# Fitting a minibinder to a bacterial GIY-YIG domain-containing protein

How do you hold on to a surface that mixes a strand edge, greasy side chains and charges of both signs? Backbone groups need hydrogen bonds, hydrocarbons need cover, and charges are costly to take out of water. That is the problem our target, a bacterial GIY-YIG domain-containing protein, poses for a 70-residue minibinder.

Here is the target: MRLTDTQTATVYQLDILLTAEARITVGRLGEFLFPAGRYVYTGSARRKLDARIRRHLSRNKKLRWHIDYLLMVGAAEVVGVRLFEDGECAVNQATEGIVVAPGFGASDCRRGCGSHLKFSGHWHQF

And here is the starting binder: QQLTFSFGGPGFDKSLRKFERQIEKFERATKSKKAKRELRRYFKRVKRERTLKAFKDAFLLFLSLVEAMQ

Predicted structure:
């Protein structure tokens, strides 16, 4: 039984606004320059999607995933969430944007995505 | 199928309408009067305050309530 359109989603995207350029060391992946602007991060959670998204929105956490290093920057804020029933890699491959940090969020990727974080361009003031 | 929620900016009102439709589906499915009342209280706050924080809080409550029904 499908109670709501969100009940079967296991894949999500975070719409992220970075209001100032930042040079970030992303775990062991490397150091990258992140231009100010809009980013889309694609991730998945087989269980407890709410807890995963809640964790992303919290600043009270230990750094664990590549996305944590971006979201802990003071100029970074999640401004939207998208939910999908499709596979993580399919959603990511359909997402337009450029790769600023090769390998970002792609440690478990077996589809050759290159990055699960895409820079989508100029930011707009809220 | 894709659901999009913008917590602020130009898409706020569209997202608010989409969110209310999800709340209505939850309300038809749940037996918990307490959950319905709490969710509507948070949603009323979103409509009144129109802030990114209020929307995020209501959205996270909704996800938790839907998961608890599973």
């Amino acid at each position: 039984m499908r109670l709501t359109d969100t009940q079967t989603a296991t894949v999500y995207q975070l719409d992220i606004l970075l209001t100032a350029e930042a040079r970030i060391t992303v775990g062991r992946l490397g150091e990258f320059l992140f231009p100010a602007g809009r980013y889309v991060y694609t991730g998945s959670a087989r269980r407890k999607l709410d807890a995963r998204i809640r964790r992303h929105l919290s600043r009270n956490k230990k750094l664990r995933w590549h996305i944590d290093y971006l979201l802990m920057v003071g100029a970074a804020e999640v401004v939207g969430v998208r939910l999908f029933e499709d596979g993580e890699c399919a959603v990511n491959q359909a997402t337009e944007g450029i790769v600023v940090a090769p390998g970002f969020g792609a440690s478990d990727c077996r589809r050759g995505c290159g990055s699960h974080l895409k820079f989508s361009g100029h930011w707009h003031q809220f | 199928q894709q659901l999009t929620f913008s917590f602020g900016g130009p898409g706020f009102d569209k997202s608010l309408r989409k969110f209310e439709r999800q709340i209505e589906k939850f309300e038809r499915a749940t037996k918990s009067k307490k959950a319905k009342r709490e969710l509507r209280r948070y949603f009323k706050r979103v409509k009144r305050e129109r802030t990114l924080k209020a929307f995020k809080d209501a959205f996270l409550l909704f996800l938790s309530l839907v998961e608890a029904m599973q």

Every structure and binding effect we discuss is computed rather than measured. I label target residues as such; all others are the binder's.

At the start, the binder's first strand pairs with a target strand, while helices 1 and 3 cover the neighbouring surface. Each trial mutates the best design so far.

## L3H+L63N

With L3H+L63N, the binder is predicted to rank far below the starting design. Originally, strand residue L3 rests against target D5 and T6, and L63 in helix 3 against target D50. Both become more polar, which may spoil the packing, but the variant has no reliable pose to inspect.

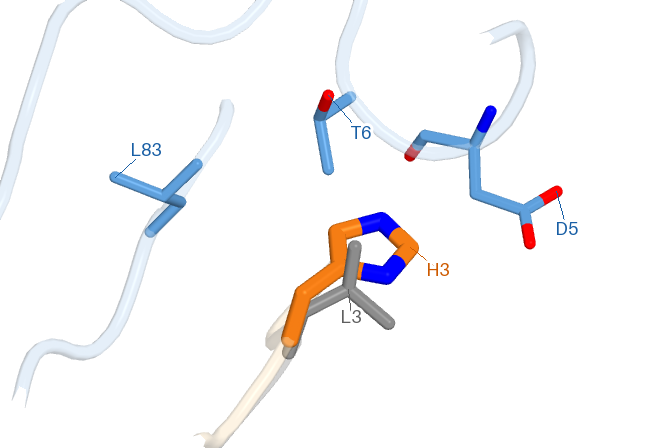
L3H near target D5, T6 and L83, with the old side chain gray, the new one orange and target residues blue. These views use one predicted model apiece and draw its polar contacts as dashes; the text goes by what most predictions agree on, which may be fewer bonds.

## F7Y+L60R

Against the same baseline, F7Y+L60R sharply lowers predicted affinity. Loop residue F7 lies over target V79, G80 and V81, and L60 in helix 3 meets target I53, R54 and L57. A hydroxyl among valines or a positive charge beside arginine could be costly, though the variant's placement is uncertain.

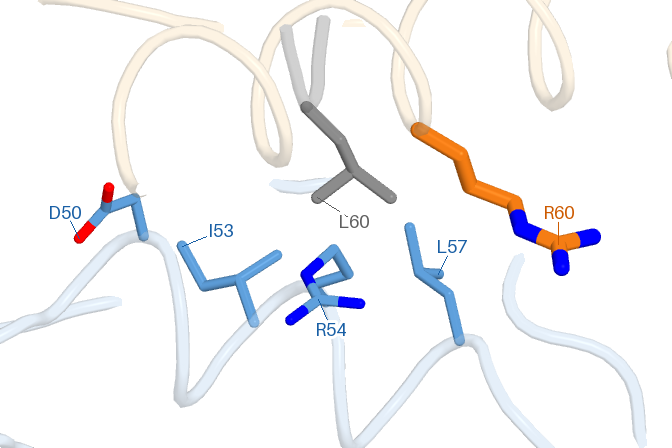
L60R beside target D50, I53, R54 and L57.

## F7I+K56W

Placed in the starting design, F7I+K56W shifts modelled binding very unfavorably. Isoleucine lacks the flat ring of F7, and tryptophan cannot replace the salt bridge from K56, in helix 3, to target E77. Either loss might matter, and no dependable complex emerges.

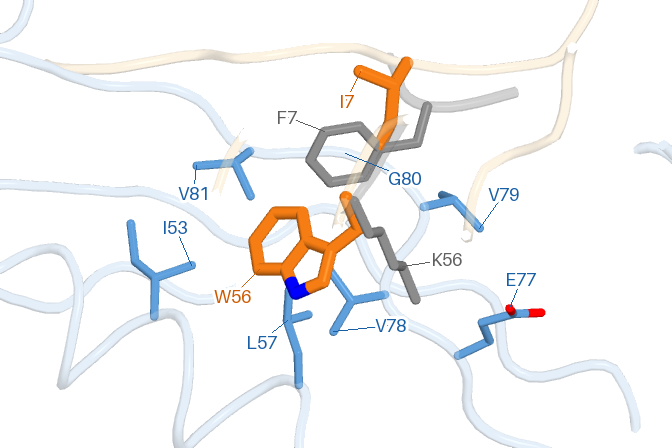
K56W and F7I, overlaid on the earlier pose, near target L57, E77, V79 and V81.

## F59W+E67N

The computed effect of F59W+E67N is reduced target engagement. In helix 3, W59 reaches beyond target V81 to target I53 and L83. N67 replaces a repulsion from target D50 with a hydrogen bond, but gives up target K48. That loss, or the indole's bulk, may outweigh the gains.

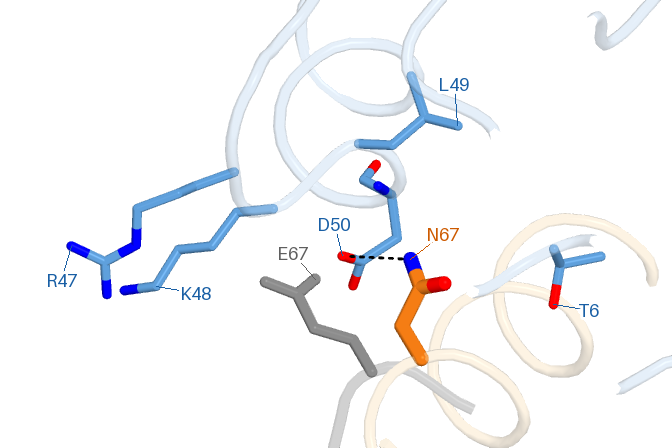
E67N with target K48, L49 and D50.

## A29L+F59Y

A29L+F59Y is worth a look because it hardly moves predicted binding. Position 29, in helix 1, still touches target L3, while the ring at 59 switches from target V81 to target L57. Nearby contacts come and go, perhaps cancelling out, and we keep the starting design.

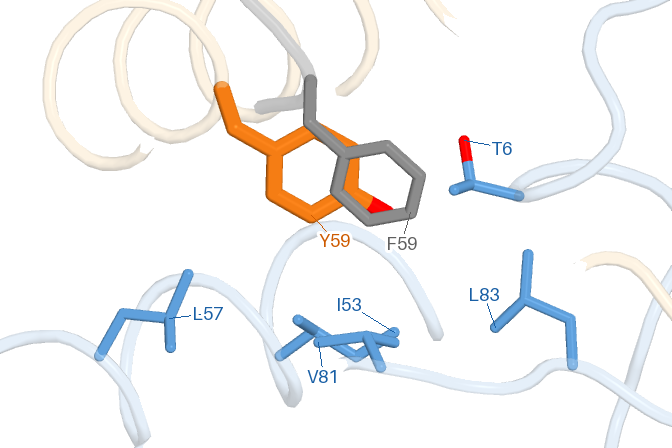
F59Y among target I53, L57, V81 and L83.

## L52Y+Q70F

After L52Y+Q70F, predicted affinity is probably lower. In helix 3, position 52 trades target E77 for target V79. At the chain's end, F70 only grazes target Q7, whose backbone Q70 hydrogen-bonds. Losing that bond may contribute.

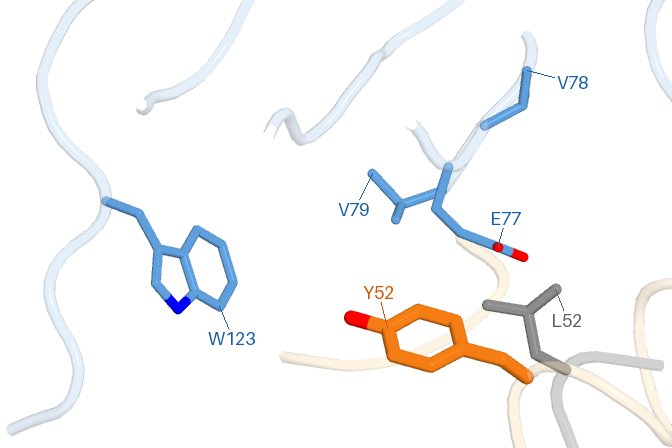
L52Y near target E77, V78 and V79.

## F7L+Q22G

With F7L+Q22G, the binder is expected to rank far below the best design so far. Leucine removes the ring at 7. Glycine removes the side chain that hydrogen-bonds to target D5 and may loosen helix 1. Without a trustworthy pose, these remain possibilities.

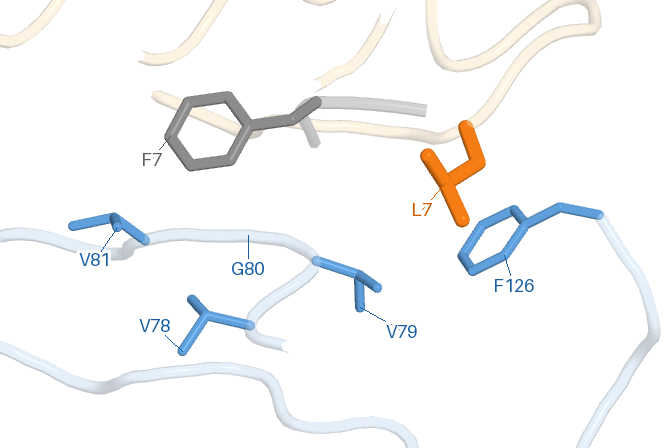
F7L, overlaid on the earlier pose, beside target V79, G80 and V81.

## Q1Y+Q2M

Q1Y+Q2M keeps computed affinity at about baseline, so neither mutation carries forward. Position 1 only brushes the target either way, and M2 leans on target F84 just as Q2 does. This end of the chain seems tolerant.

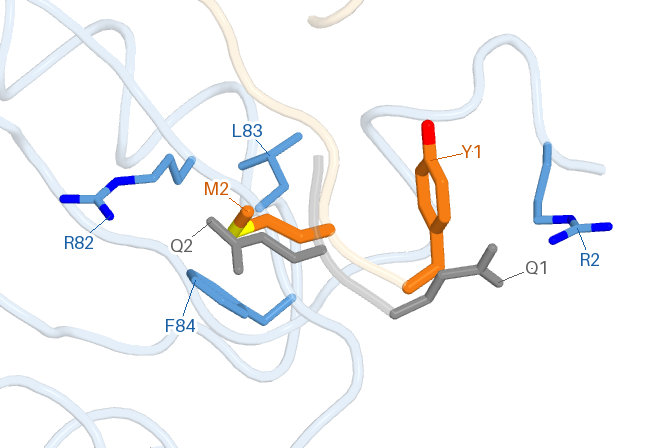
Q1Y and Q2M near target R82, L83 and F84.

## L60M+Q70M

Placed in the starting design, L60M+Q70M shifts modelled binding very favorably. M60 keeps target R54 and L57 and exchanges target I53 for target S58. M70 still touches target Q7, without the hydrogen bond. Meanwhile L63 gains target R54, and S64 loses its hydrogen bonds to target D50 and R54.

Flexible, unbranched methionine may fit well enough to repay those lost bonds, although we cannot credit either mutation alone. Both carry forward as the best design so far.

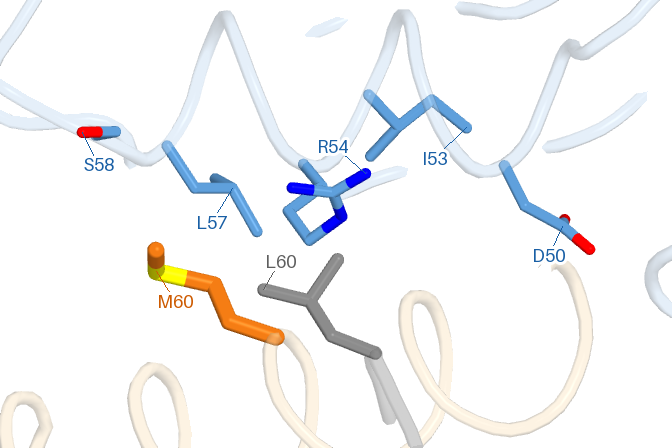
L60M with target I53, R54, L57 and S58.

## Q1A+L52F

The predicted effect of Q1A+L52F is weaker engagement than our new baseline. A1 settles against target R82 and F84, F52 keeps leucine's contacts with target E77 and V79, and A29 loses target L3. These contacts do not readily explain the decline.

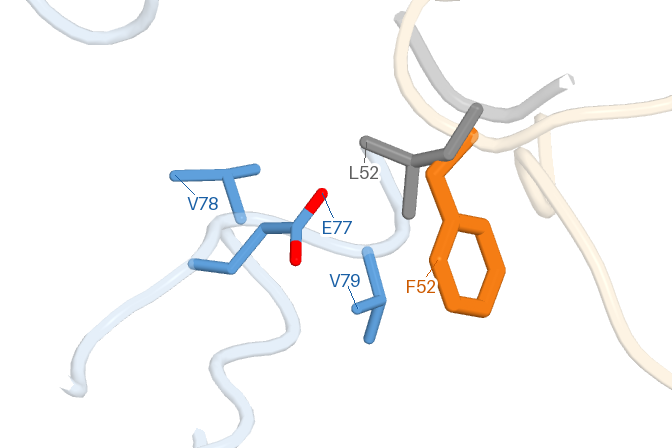
L52F beside target E77, V78 and V79.

## L63A+V66L

L63A+V66L deserves a look because it severely impairs predicted binding. The short A63 no longer reaches target I53. A turn along the helix, L66 leaves target Q7 for target M1, R2, L3 and D50, while binder L3 and Q22 lose contacts with target D5. Redistributing bulk may unseat the helix.

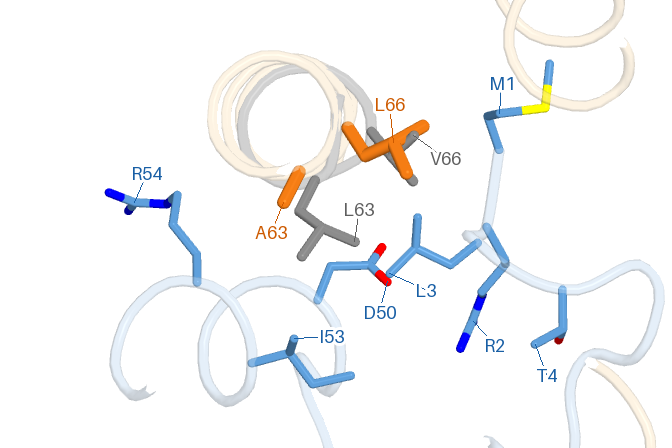
V66L and L63A with target M1, R2, L3, D50, I53 and R54.

## Q22E+E67S

After Q22E+E67S, computed affinity is much lower. E22 loses glutamine's hydrogen bonds and puts a negative charge beside target D5, a repulsion that may hurt when nothing offsets it. S67 hydrogen-bonds to target D50 but surrenders the salt bridge that E67 makes with target R54 in the best design so far.

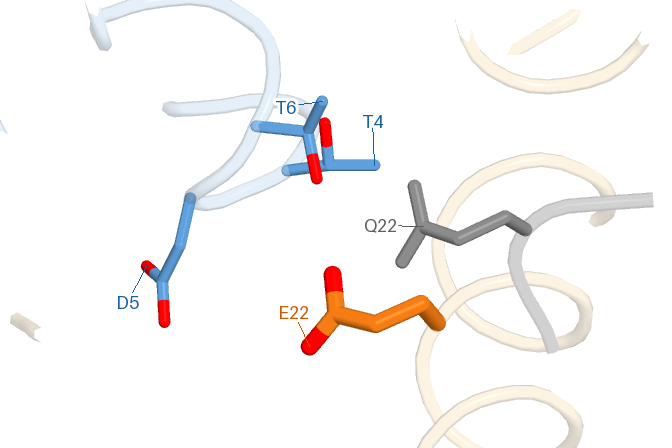
Q22E near target T4, D5 and T6.

## S6K+A29E

With S6K+A29E, the binder is predicted to rank alongside the best design so far. On the strand, K6 forms a salt bridge with target D15 but also approaches the positive target R82. E29 lets go of target L3. Gains and losses plausibly balance, and neither mutation is kept.

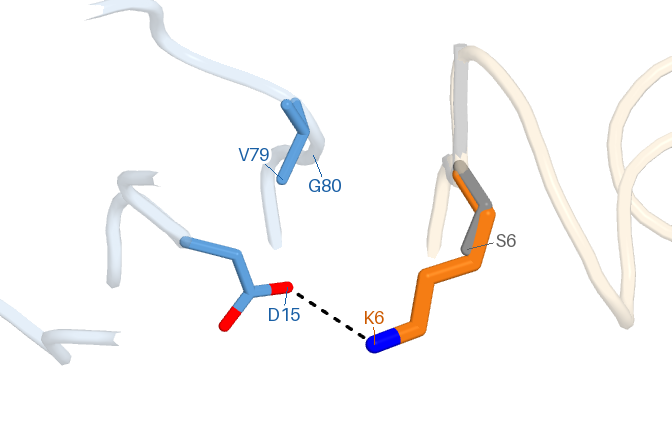
S6K with target D15, V79 and G80.

## Q2I+Q22E

Against the same baseline, Q2I+Q22E leaves expected affinity about level. E22 still faces the charge of target D5, but here it hydrogen-bonds to the backbone of target D5 and T6. I2 nestles against target T8, A9, L83 and E85 and adds a backbone hydrogen bond to target L83. These contacts may offset the repulsion. The pair is not retained.

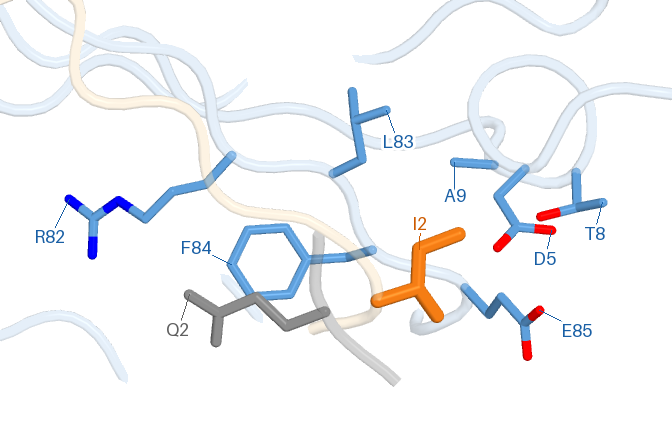
Q2I among target T8, A9, L83, F84 and E85.

## L3F+M70L

Placed in the best design so far, L3F+M70L shifts modelled binding very unfavorably. F3 keeps its backbone bond to target L83 but loses the packing there. L70 still meets target Q7, and S64 slips off target R54. Side-chain shape may matter, but such modest changes hardly explain so large a drop.

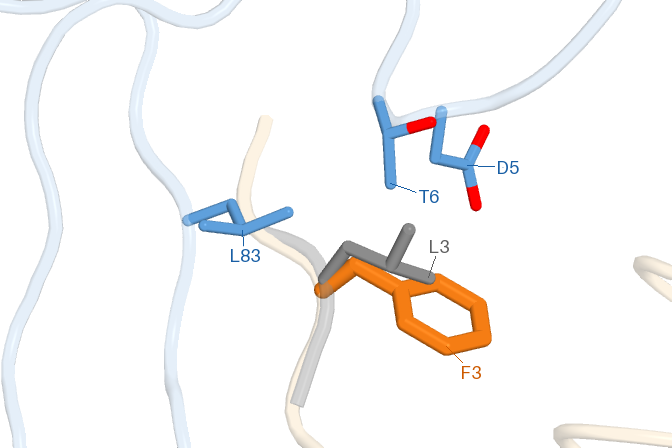
L3F near target D5, T6 and L83.

## Q22E+T30I

The computed effect of Q22E+T30I is reduced engagement. Loop position 30 makes no lasting target contact either way. E22 withdraws from target D5, and binder L3 and K25 stop packing there too, again suggesting an uncompensated cost of acid beside acid.

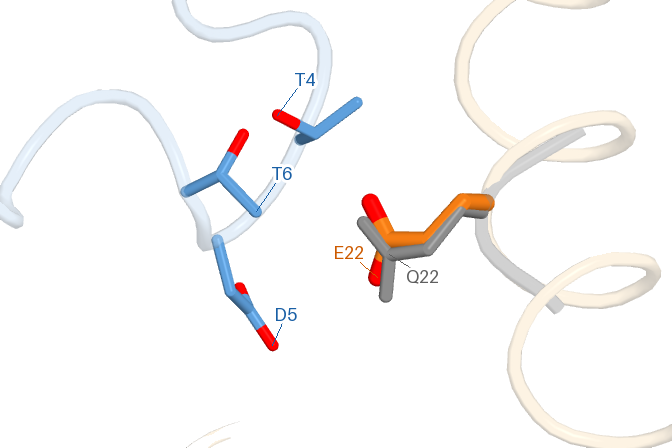
Q22E with target T4, D5 and T6.

## F7Q+V66L

F7Q+V66L merits a look because it greatly impairs predicted binding. Polar glutamine replaces a ring that covers target L57, V79, G80 and V81, and leucine enlarges a side chain beside target Q7. Lost hydrophobic cover is a plausible cause, but the variant cannot be placed with confidence.

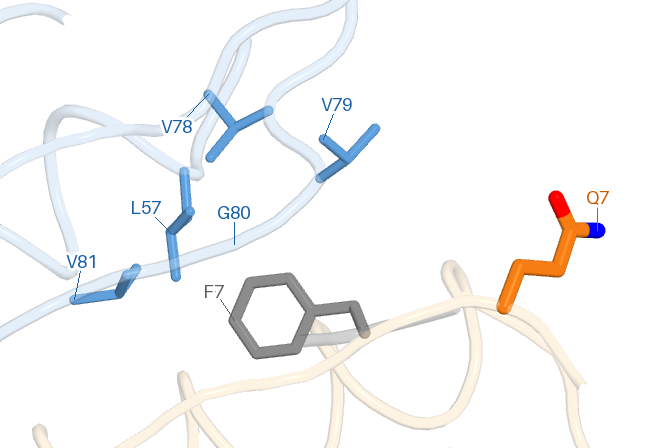
F7Q, overlaid on the earlier pose, near target L57, V79, G80 and V81.

## G8E+L65Y

After G8E+L65Y, predicted affinity is higher. In the loop, G8 scarcely reaches target V79, whereas E8 lies against it and forms a salt bridge with target R38. Position 65, in helix 3, has no stable target contact before or after. The new charge pair is the visible explanation, though tyrosine could act indirectly. Both mutations carry forward.

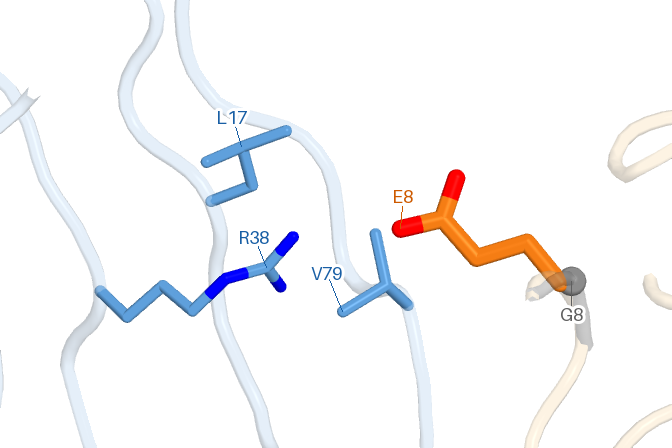
G8E with target L17, R38 and V79.

## G8E+L60M+L65Y+Q70M

These mutations together give the best design overall, with a confidently modelled interface and predicted binding far better than the start.

Here is its sequence: QQLTFSFEGPGFDKSLRKFERQIEKFERATKSKKAKRELRRYFKRVKRERTLKAFKDAFMLFLSYVEAMM

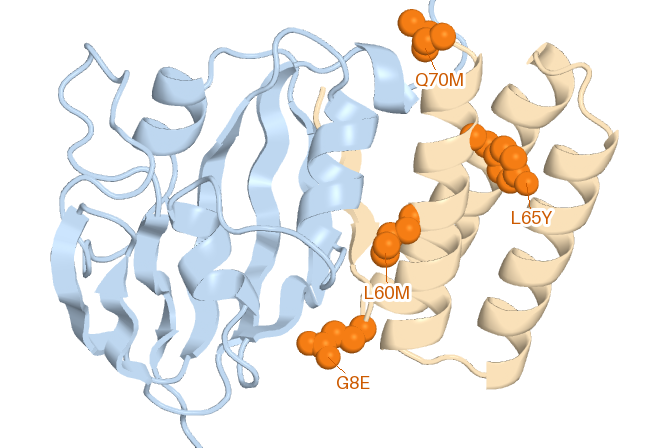
The whole final complex, with the target pale blue, the binder pale orange and side chains that differ from the start as orange spheres.

So what does this target want? The predictions favor backbone pairing from binder L3, F5 and F7 to target L83, V81 and V79, with leucine at 3 and phenylalanine at 7. Along helix 3, they favor hydrophobic cover from L52, F59, M60 and L63, with M70 at the tail. Around that core, they favor complementary charges: E8 for target R38, K25 for target D5 and K56 for target E77.

They argue against replacing F7 or L3, shrinking L63 or making it polar, putting an aromatic ring at 52, and leaving an uncompensated acid at 22. Because every trial changes two residues, each of these preferences is an inference.